# Side-chain substitutions in a minibinder against a bacterial PhnB-like protein

The target was a bacterial PhnB-like domain-containing protein.

Target sequence: MPDTQKLAVCLWFDNNAEEAVAFYASVFPDLKTLGTLNYPADETGAKRVLTIEFELFGNSMIALNGGPHFHFNEAVSLVVNCDNQSEIDTYWDKLVEGGSAQQCGWLKDRYGLSWQIVPRALPKLLNGSDPGKSARVMAAMMSMIKLDLNALQAA

Starting minibinder sequence: QERERLERAFERLAEPLYRALERRAERAGDPKVREETRKVEELLEKAGEKNPPQGILAAATMLRMLQ

The predicted pose of the binder on its target:
């Protein structure tokens, strides 16, 4: 039954894709490893992983050991629309470990990949009938690194 | 040079956000809402000055979520 999705996201790593996928699996219980492809054996017979295919929240992903030639930046980011503060706390706290906390729910993980960990409810808070509330929610967001849904709701 | 490029990027994101905020404040017709809007604009300008890359991320995030 499983078919390759029409679109997949390929993540370029130097040589640590196995570690990276294991790390993401420790953050997201939903992550499912689908398969591994190896480089052809070198002259010593050593095996090295070329790609790991995985699925995350129903999205097809490929982790590629491509060497030290390319690096992640903010031009591509993964947005996780969280249902509650428990999800925000769990994902943000784990993903940011060894990486860089940024602002308004942005972070770079330890591999340099950009994430946005945001509450699904935030657009409703910003676009309600009370423009004063919208302004207060925005002001509160400007003071936040990890987003606090209760504080945004109470603004 | 790089800083100037980042500042221009910030301004391009911040300007439509300010317009949207100001339109909402005008529709409300409430001086308190106008002042709260001004505070947001001040905070965002400070973020863009202190750390332009972070200000860009903040502005883009807010603009994406505001309808």
């Amino acid at each position: 039954m499983p078919d390759t999705q029409k679109l997949a996201v390929c993540l370029w790593f130097d040589n640590n894709a196995e570690e990276a996928v294991a790390f993401y699996a420790s953050v997201f219980p939903d992550l499912k490893t689908l398969g591994t492809l190896n480089y052809p054996a070198d002259e010593t017979g050593a095996k090295r992983v070329l790609t790991i295919e995985f699925e995350l929240f129903g999205n097809s992903m490929i982790a590629l050991n491509g060497g030290p030639h390319f690096h992640f930046n903010e031009a591509v980011s993964l947005v996780v629309n969280c249902d509650n503060q428990s999800e925000i706390d769990t994902y943000w706290d784990k993903l940011v470990e060894g990486g860089s906390a940024q602002q308004c729910g942005w972070l770079k993980d330890r591999y340099g990949l950009s994430w946005q960990i945001v509450p699904r409810a935030l657009p409703k808070l910003l676009n309600g009938s009370d423009p004063g509330k919208s302004a207060r929610v925005m002001a509160a967001m400007m003071s936040m690194i990890k987003l606090d849904l209760n504080a945004l709701q109470a603004a | 040079q790089e800083r100037e490029r980042l500042e221009r990027a910030f301004e391009r994101l911040a300007e439509p956000l300010y317009r949207a905020l100001e339109r909402r404040a005008e529709r409300a017709g409430d001086p308190k809402v106008r002042e709260e809007t001004r505070k947001v604009e001040e905070l965002l300008e400070k973020a863009g000055e202190k750390n332009p890359p972070q200000g860009i991320l903040a502005a883009a995030t807010m603009l994406r979520m505001l309808q």

All structures and changes in binding described here came from prediction, and none from measurement.

## 1. L17V, L21M and A28Q

The first step combined L17V, L21M and A28Q, and was predicted to be harmful relative to the starting design, which remained the reference. All three positions lay in the binder's first helix. Leu21 had rested against target Met138, Ala28 had only grazed target Pro131, and Leu17 had no consistent partner on the target. The variant could not be placed reliably, so its contacts were unknown and no single substitution could be blamed.

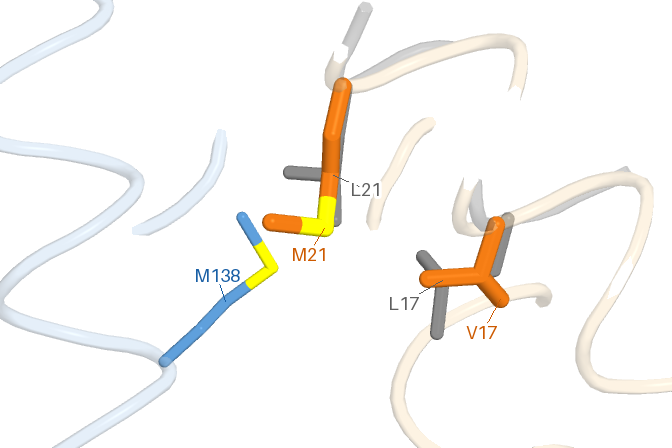
L21M and L17V are shown near target Met138, with old side chains in gray, new ones in orange and target residues in blue. Here and below, any dashes link polar atoms that lie close in one sampled model; a bond that most other predictions lack is treated as absent in the text.

## 2. Q54F, M65F and L66G

Together, Q54F, M65F and L66G were predicted to be harmful, and the reference was kept. In the binder's third helix, Gln54 had lain against target Gln102 and hydrogen-bonded to the backbone of target Gln103. Binder Met65 had nestled among target Val118, Leu122 and Leu126, while Leu66, in the binder's tail, had touched target Met138.

Phenylalanine has no side-chain hydrogen-bonding group and is more rigid than methionine, and glycine has no side chain to bury. Any of these differences might have mattered, but the model gave no dependable arrangement of the complex.

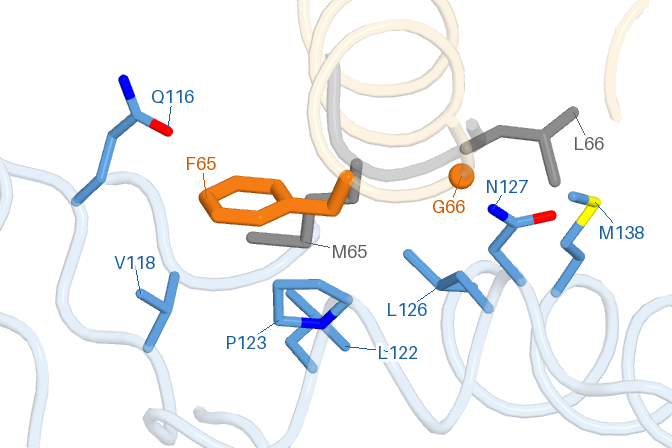
M65F and L66G are shown with target residues including Val118, Leu122, Leu126 and Met138.

## 3. L43N and L57E

The pair L43N and L57E was predicted to be harmful and was dropped. Leu43, in the binder's second helix, had covered target Ala139 and Met142. Leu57, in its third, had met target Glu74, Gln102 and Trp106. Both substitutions made a nonpolar contact residue polar, and L57E also put a negative charge where it could repel target Glu74. These explanations were only inferences, since the variant's position on the target was uncertain.

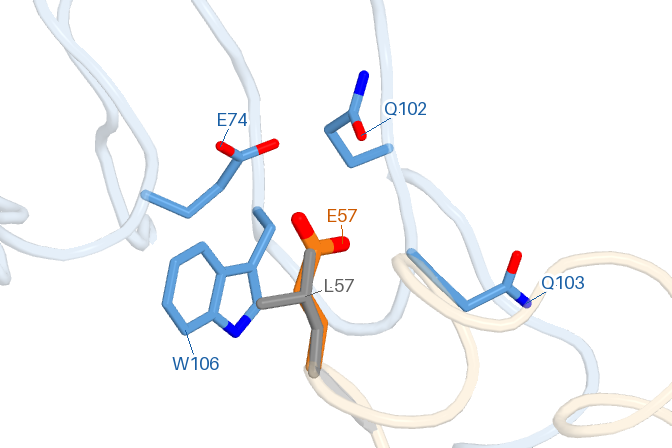
L57E is shown with target Glu74, Gln102, Gln103 and Trp106.

## 4. V40I and Q54I

For V40I with Q54I, the prediction was a strongly harmful effect, so the reference stood. Val40, in the binder's second helix, had fitted against Ala135, Met138 and Ala139 on a target helix, where the extra carbon of isoleucine may have caused crowding. Q54I removed the binder amide that had lain beside target Gln102 and Gln103. No trustworthy complex emerged to distinguish these possibilities.

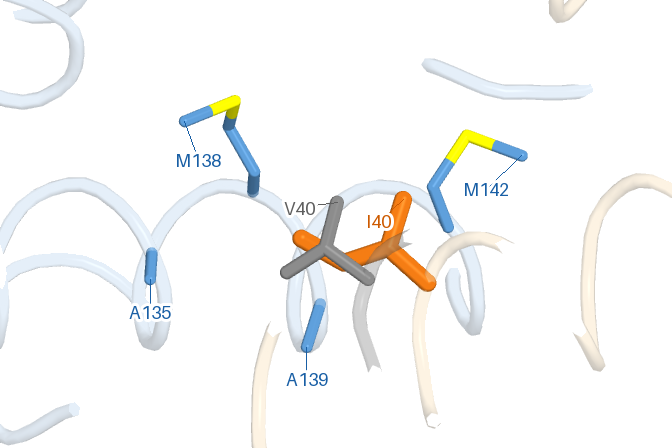
V40I is shown with target Ala135, Met138, Ala139 and Met142.

## 5. L43F and T61V

L43F and T61V were jointly predicted to be very harmful, and neither was retained. Thr61, in the binder's third helix, had formed a hydrogen bond with target Trp106. Valine is almost the same shape but lacks the hydroxyl needed for such a bond. Phenylalanine at binder position 43 also required more room than leucine beside target Ala139 and Met142. With no reliable binding geometry for the variant, either change could have been responsible.

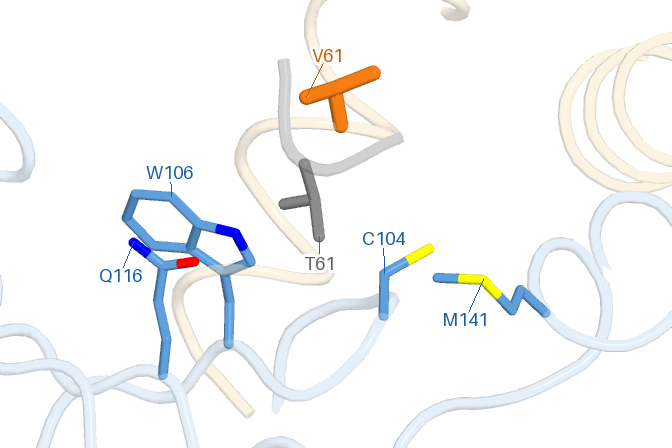
T61V is shown with target Cys104, Trp106, Gln116 and Met141, the variant being overlaid on the earlier design's pose.

## 6. R24I and M65N

The combination of R24I and M65N was predicted to be harmless, though without a clear gain, and the reference did not change. Arg24, in the binder's first helix, had hydrogen-bonded to target Ser134 and to the backbone of target Leu126. Isoleucine gave up those bonds and leaned on target Pro131 instead. Binder Asn65 kept the contact with target Leu122 and the backbone hydrogen bond to target Asn127, but no longer reached Val118 or Leu126.

Elsewhere, binder Gln54 settled against target Gln103, and binder Thr61 against target Cys104. The new contacts may have offset the lost ones.

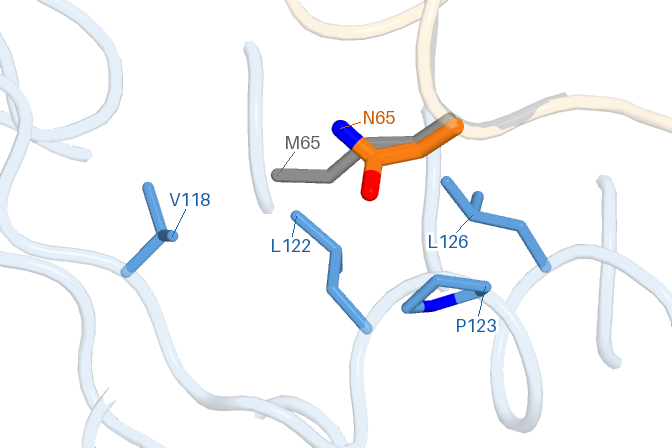
M65N is shown with target Val118, Leu122, Pro123 and Leu126.

## 7. L21I and R24H

L21I with R24H was also predicted to be harmless, leaving binding about level and the reference in place. Binder Ile21 scarcely reached target Met138, which leucine had contacted. In place of arginine's hydrogen bonds, binder His24 formed one to the backbone of target Pro131 and lay against Pro131 and Met138. Binder Thr61 gained target Cys104, while binder Val33 and Val40 lost target Gly132 and Ala135, respectively. Position 24 thus appeared able to engage this patch in more than one way.

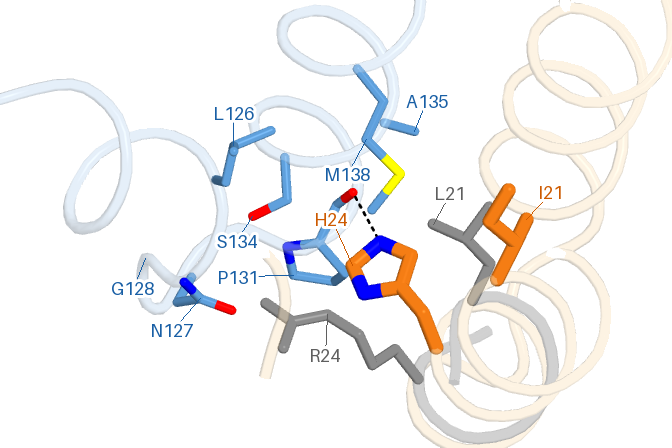
R24H and L21I are shown with target residues including Leu126, Pro131, Ser134 and Met138.

## 8. V40T and A47I

V40T and A47I, both in the binder's second helix, were predicted to be very helpful, and this variant became the reference. Threonine kept valine's size and its contact with target Met138. It lost the nonpolar contacts with target Ala135 and Ala139, but reached Met142 and hydrogen-bonded to the backbone of Ala139. Binder Ala47 had hardly met target Met142, whereas isoleucine pressed against both Met142 and Gln103.

Nearby, binder Leu43 exchanged target Ala139 for Ser143, and binder Glu36 lost its salt bridge to target Arg136 while gaining contact with Ala135. Binder Arg24 also reached target Met138. The added hydrogen bond and the better-filled space beside Met142 were both plausible sources of the gain, but neither substitution was tested alone.

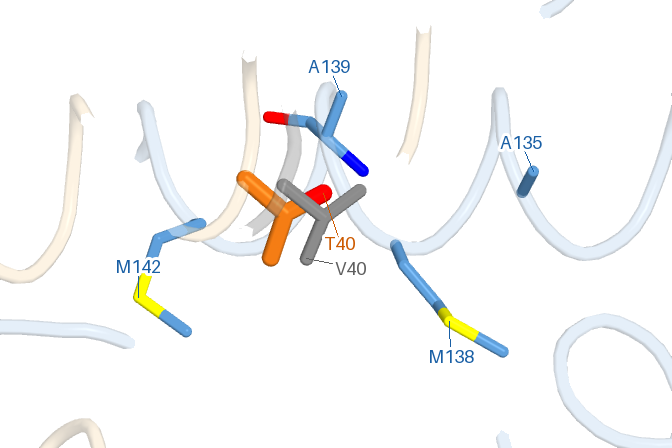
V40T is shown with target Ala135, Met138, Ala139 and Met142.

## 9. R24A

On its own, R24A was predicted to be severely harmful and was discarded. In the new reference, binder Arg24 had hydrogen-bonded to target Asn127 and the Leu126 backbone, and had lain along target Met138. Alanine merely brushed target Pro131. The binder's second helix also changed partners, with the Thr40 hydrogen bond moving from target Ala139 to Ala135 and Glu36 regaining its salt bridge to target Arg136.

Because isoleucine and histidine had been tolerated at position 24, albeit in other backgrounds, the likely requirement was a side chain large enough to engage the target, with or without a charge.

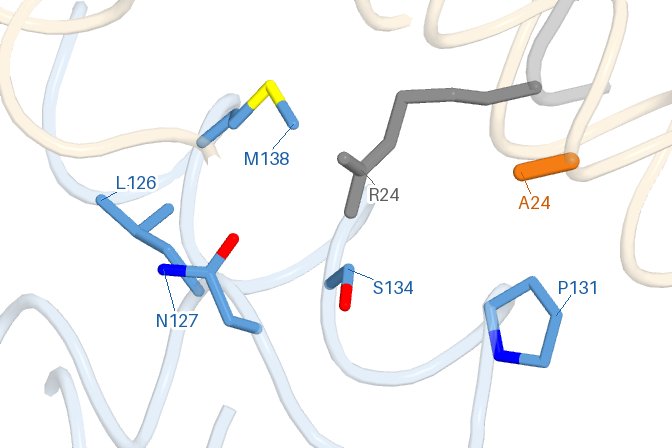
R24A is shown with target Leu126, Asn127, Pro131, Ser134 and Met138.

## 10. E36S, M62L and Q67R

A large harmful effect was predicted for E36S, M62L and Q67R together, so the reference was retained. Serine at binder position 36 still touched target Ala135 but lost Arg136. Leu62, in the binder's third helix, met the same target residues as methionine had: Leu126, Met138, Met141 and Met142. At the binder's C-terminus, Arg67 preserved glutamine's contact and backbone hydrogen bond with target Asn127.

Binder Leu43 lost target Ser143, and binder Thr61 lost target Met141. Removing an acid near target Arg136 or fitting a branched side chain among the target's methionines might have been costly, but these modest contact changes did not explain so large a decline.

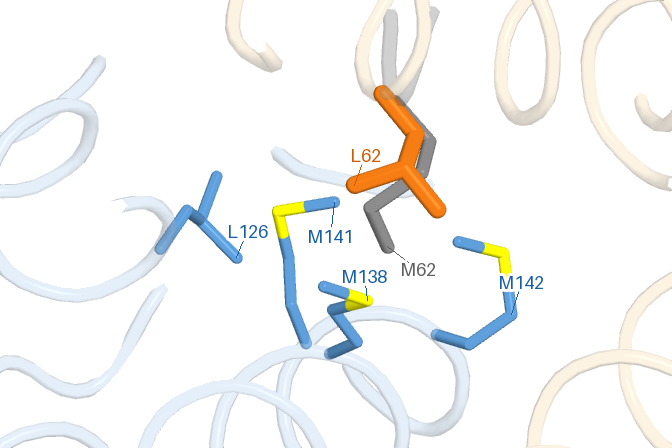
M62L is shown with target Leu126, Met138, Met141 and Met142.

## 11. P53K

The single substitution P53K was predicted to be helpful and was carried into a new reference. Pro53, near the start of the binder's third helix, had made no lasting contact with the target. Lysine extended to target Glu74, lay against it and formed a salt bridge. No other contacts changed, so pairing a long, positive side chain with this acidic loop residue was the most likely source of the gain.

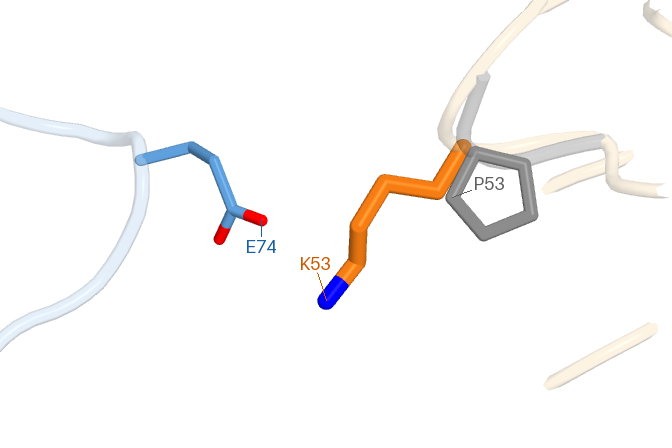
P53K is shown with target Glu74.

## 12. R64L

R64L was predicted to be highly harmful, and the reference kept its arginine. From the binder's third helix, Arg64 had hydrogen-bonded to Gln116 on a target strand. Leucine, shorter and nonpolar, found no stable partner. Binder Gln54 also lost its close fit against target Gln103, and a contact gained between binder Met62 and target Leu126 evidently did not compensate. The result suggested that this position needed both reach and a hydrogen-bond donor.

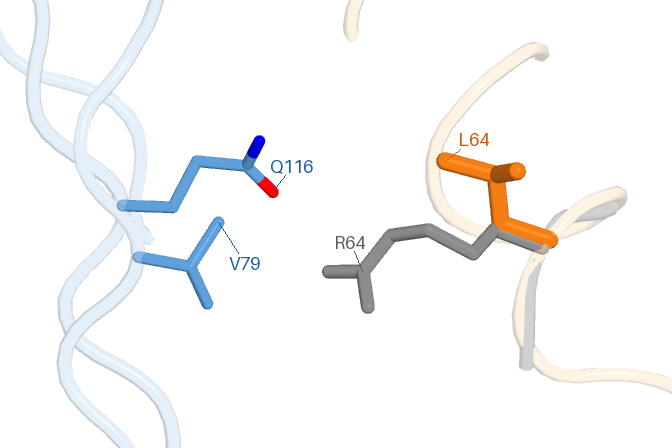
R64L is shown with target Val79 and Gln116.

## 13. M65K

The prediction for M65K alone was strongly harmful, and it was not adopted. Binder Met65 had occupied the nonpolar patch formed by target Val118, Leu122 and Leu126, and the lysine variant could not be positioned with any certainty. The short, neutral asparagine had been tolerated in step 6, alongside R24I, so polarity alone seemed an insufficient explanation. More probably, lysine carried a full charge into a site poorly suited to it.

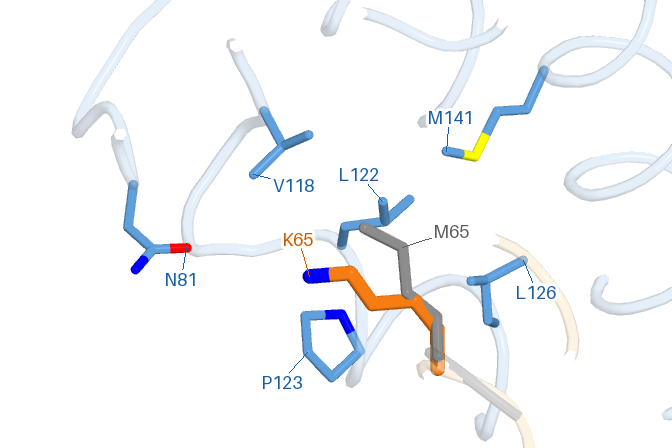
M65K is shown with target residues including Val118, Leu122, Leu126 and Met141.

## 14. L57R and L66H

Combining L57R with L66H was predicted to be very harmful, which left the reference unchanged. Binder Leu57 had sat against target Glu74, Gln102 and Trp106, and binder Leu66 against target Met138. Arginine might in principle have paired with target Glu74, but no credible complex was obtained. Both charges had now been tried at position 57 in unfavorable variants, consistent with a preference for a nonpolar side chain beside target Trp106. Each had come with another substitution, however, so the inference remained tentative.

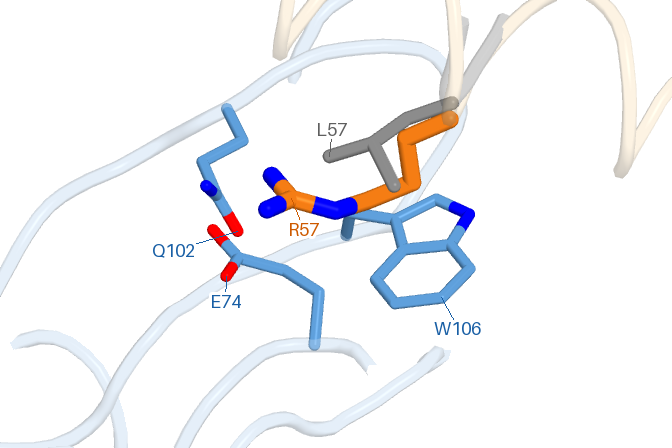
L57R is shown with target Glu74, Gln102 and Trp106, after superposing the variant on the earlier design's pose.

## 15. P16R, R24F and Q67R

P16R, R24F and Q67R were together predicted to be helpful, and all three entered the reference. Binder Phe24 gave up arginine's hydrogen bonds to target Leu126 and Asn127 and lay against target Pro131, Ser134 and Met138, while binder Leu21 lost contact with Met138. Binder Arg67 engaged target Asn127 just as glutamine had. Position 16, in the binder's first helix, had no steady target partner before or after.

An aromatic ring suits proline and methionine surfaces, which made R24F a plausible contributor. Replacing Pro16 could also have steadied the binder's helix, and the step did not separate these effects.

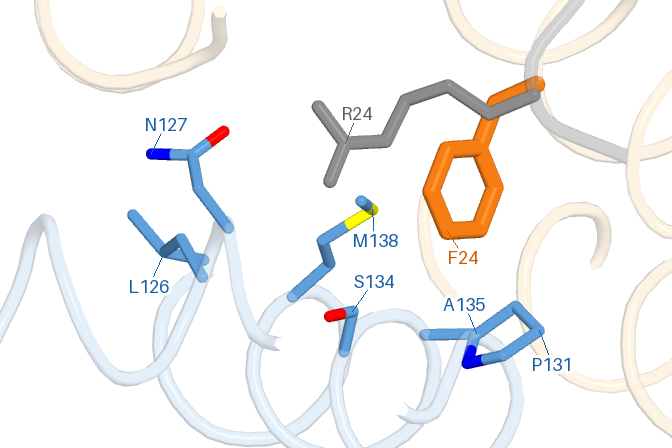
R24F is shown with target residues including Pro131, Ser134, Ala135 and Met138.

## 16. L43I

L43I was predicted to be harmless but brought no clear benefit, so the reference kept leucine. Binder Ile43 maintained contact with target Met142 and Ser143 and lost it with Ala139. The position apparently accepted a change in branching when size and nonpolar character were preserved.

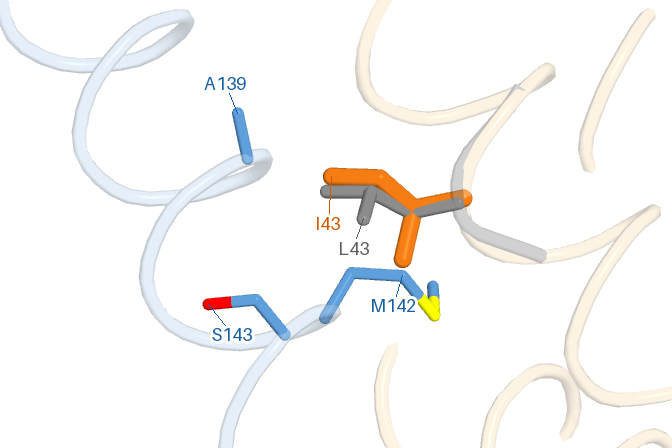
L43I is shown with target Ala139, Met142 and Ser143.

## The final design and what the target favored

The best design was the reference established in step 15, carrying P16R, R24F, V40T, A47I, P53K and Q67R. It was predicted to bind far better than the starting design, and its interface was modelled with confidence.

Final minibinder sequence: QERERLERAFERLAERLYRALERFAERAGDPKVREETRKTEELLEKIGEKNPKQGILAAATMLRMLR

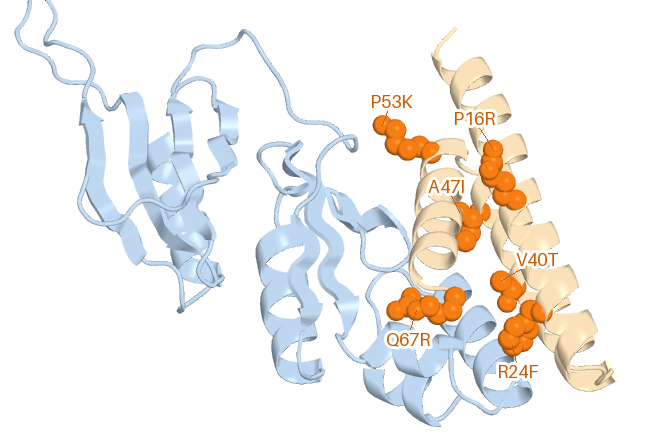
The final complex is shown with the target in pale blue, the binder in pale orange and the side chains that differ from the start as orange spheres.

The predictions favored nonpolar coverage of the target's Met138, Met141 and Met142, supplied by binder Leu43, Leu44, Ile47, Met62 and Leu66, with isoleucine an acceptable alternative at position 43. They also favored a substantial side chain at binder position 24, such as phenylalanine, against target Pro131 and Met138. The best design retained Leu57 beside target Trp106 and Met65 against target Val118, Leu122 and Leu126.

Around this core, the predictions favored well-placed polar groups. Single substitutions supported binder Lys53 opposite target Glu74 and binder Arg64 opposite target Gln116. Evidence from combined changes was consistent with a hydroxyl at binder position 40 for the target's Ala139 backbone, another at position 61 for target Trp106, and glutamine at position 54 beside target Gln102 and Gln103.

The binder changes most clearly disfavored were alanine at position 24, leucine at 64 and lysine at 65. Less certainly, the predictions argued against charge at position 57, extra bulk at 40 or 43, nonpolar replacements at 54 and loss of the leucine at 66.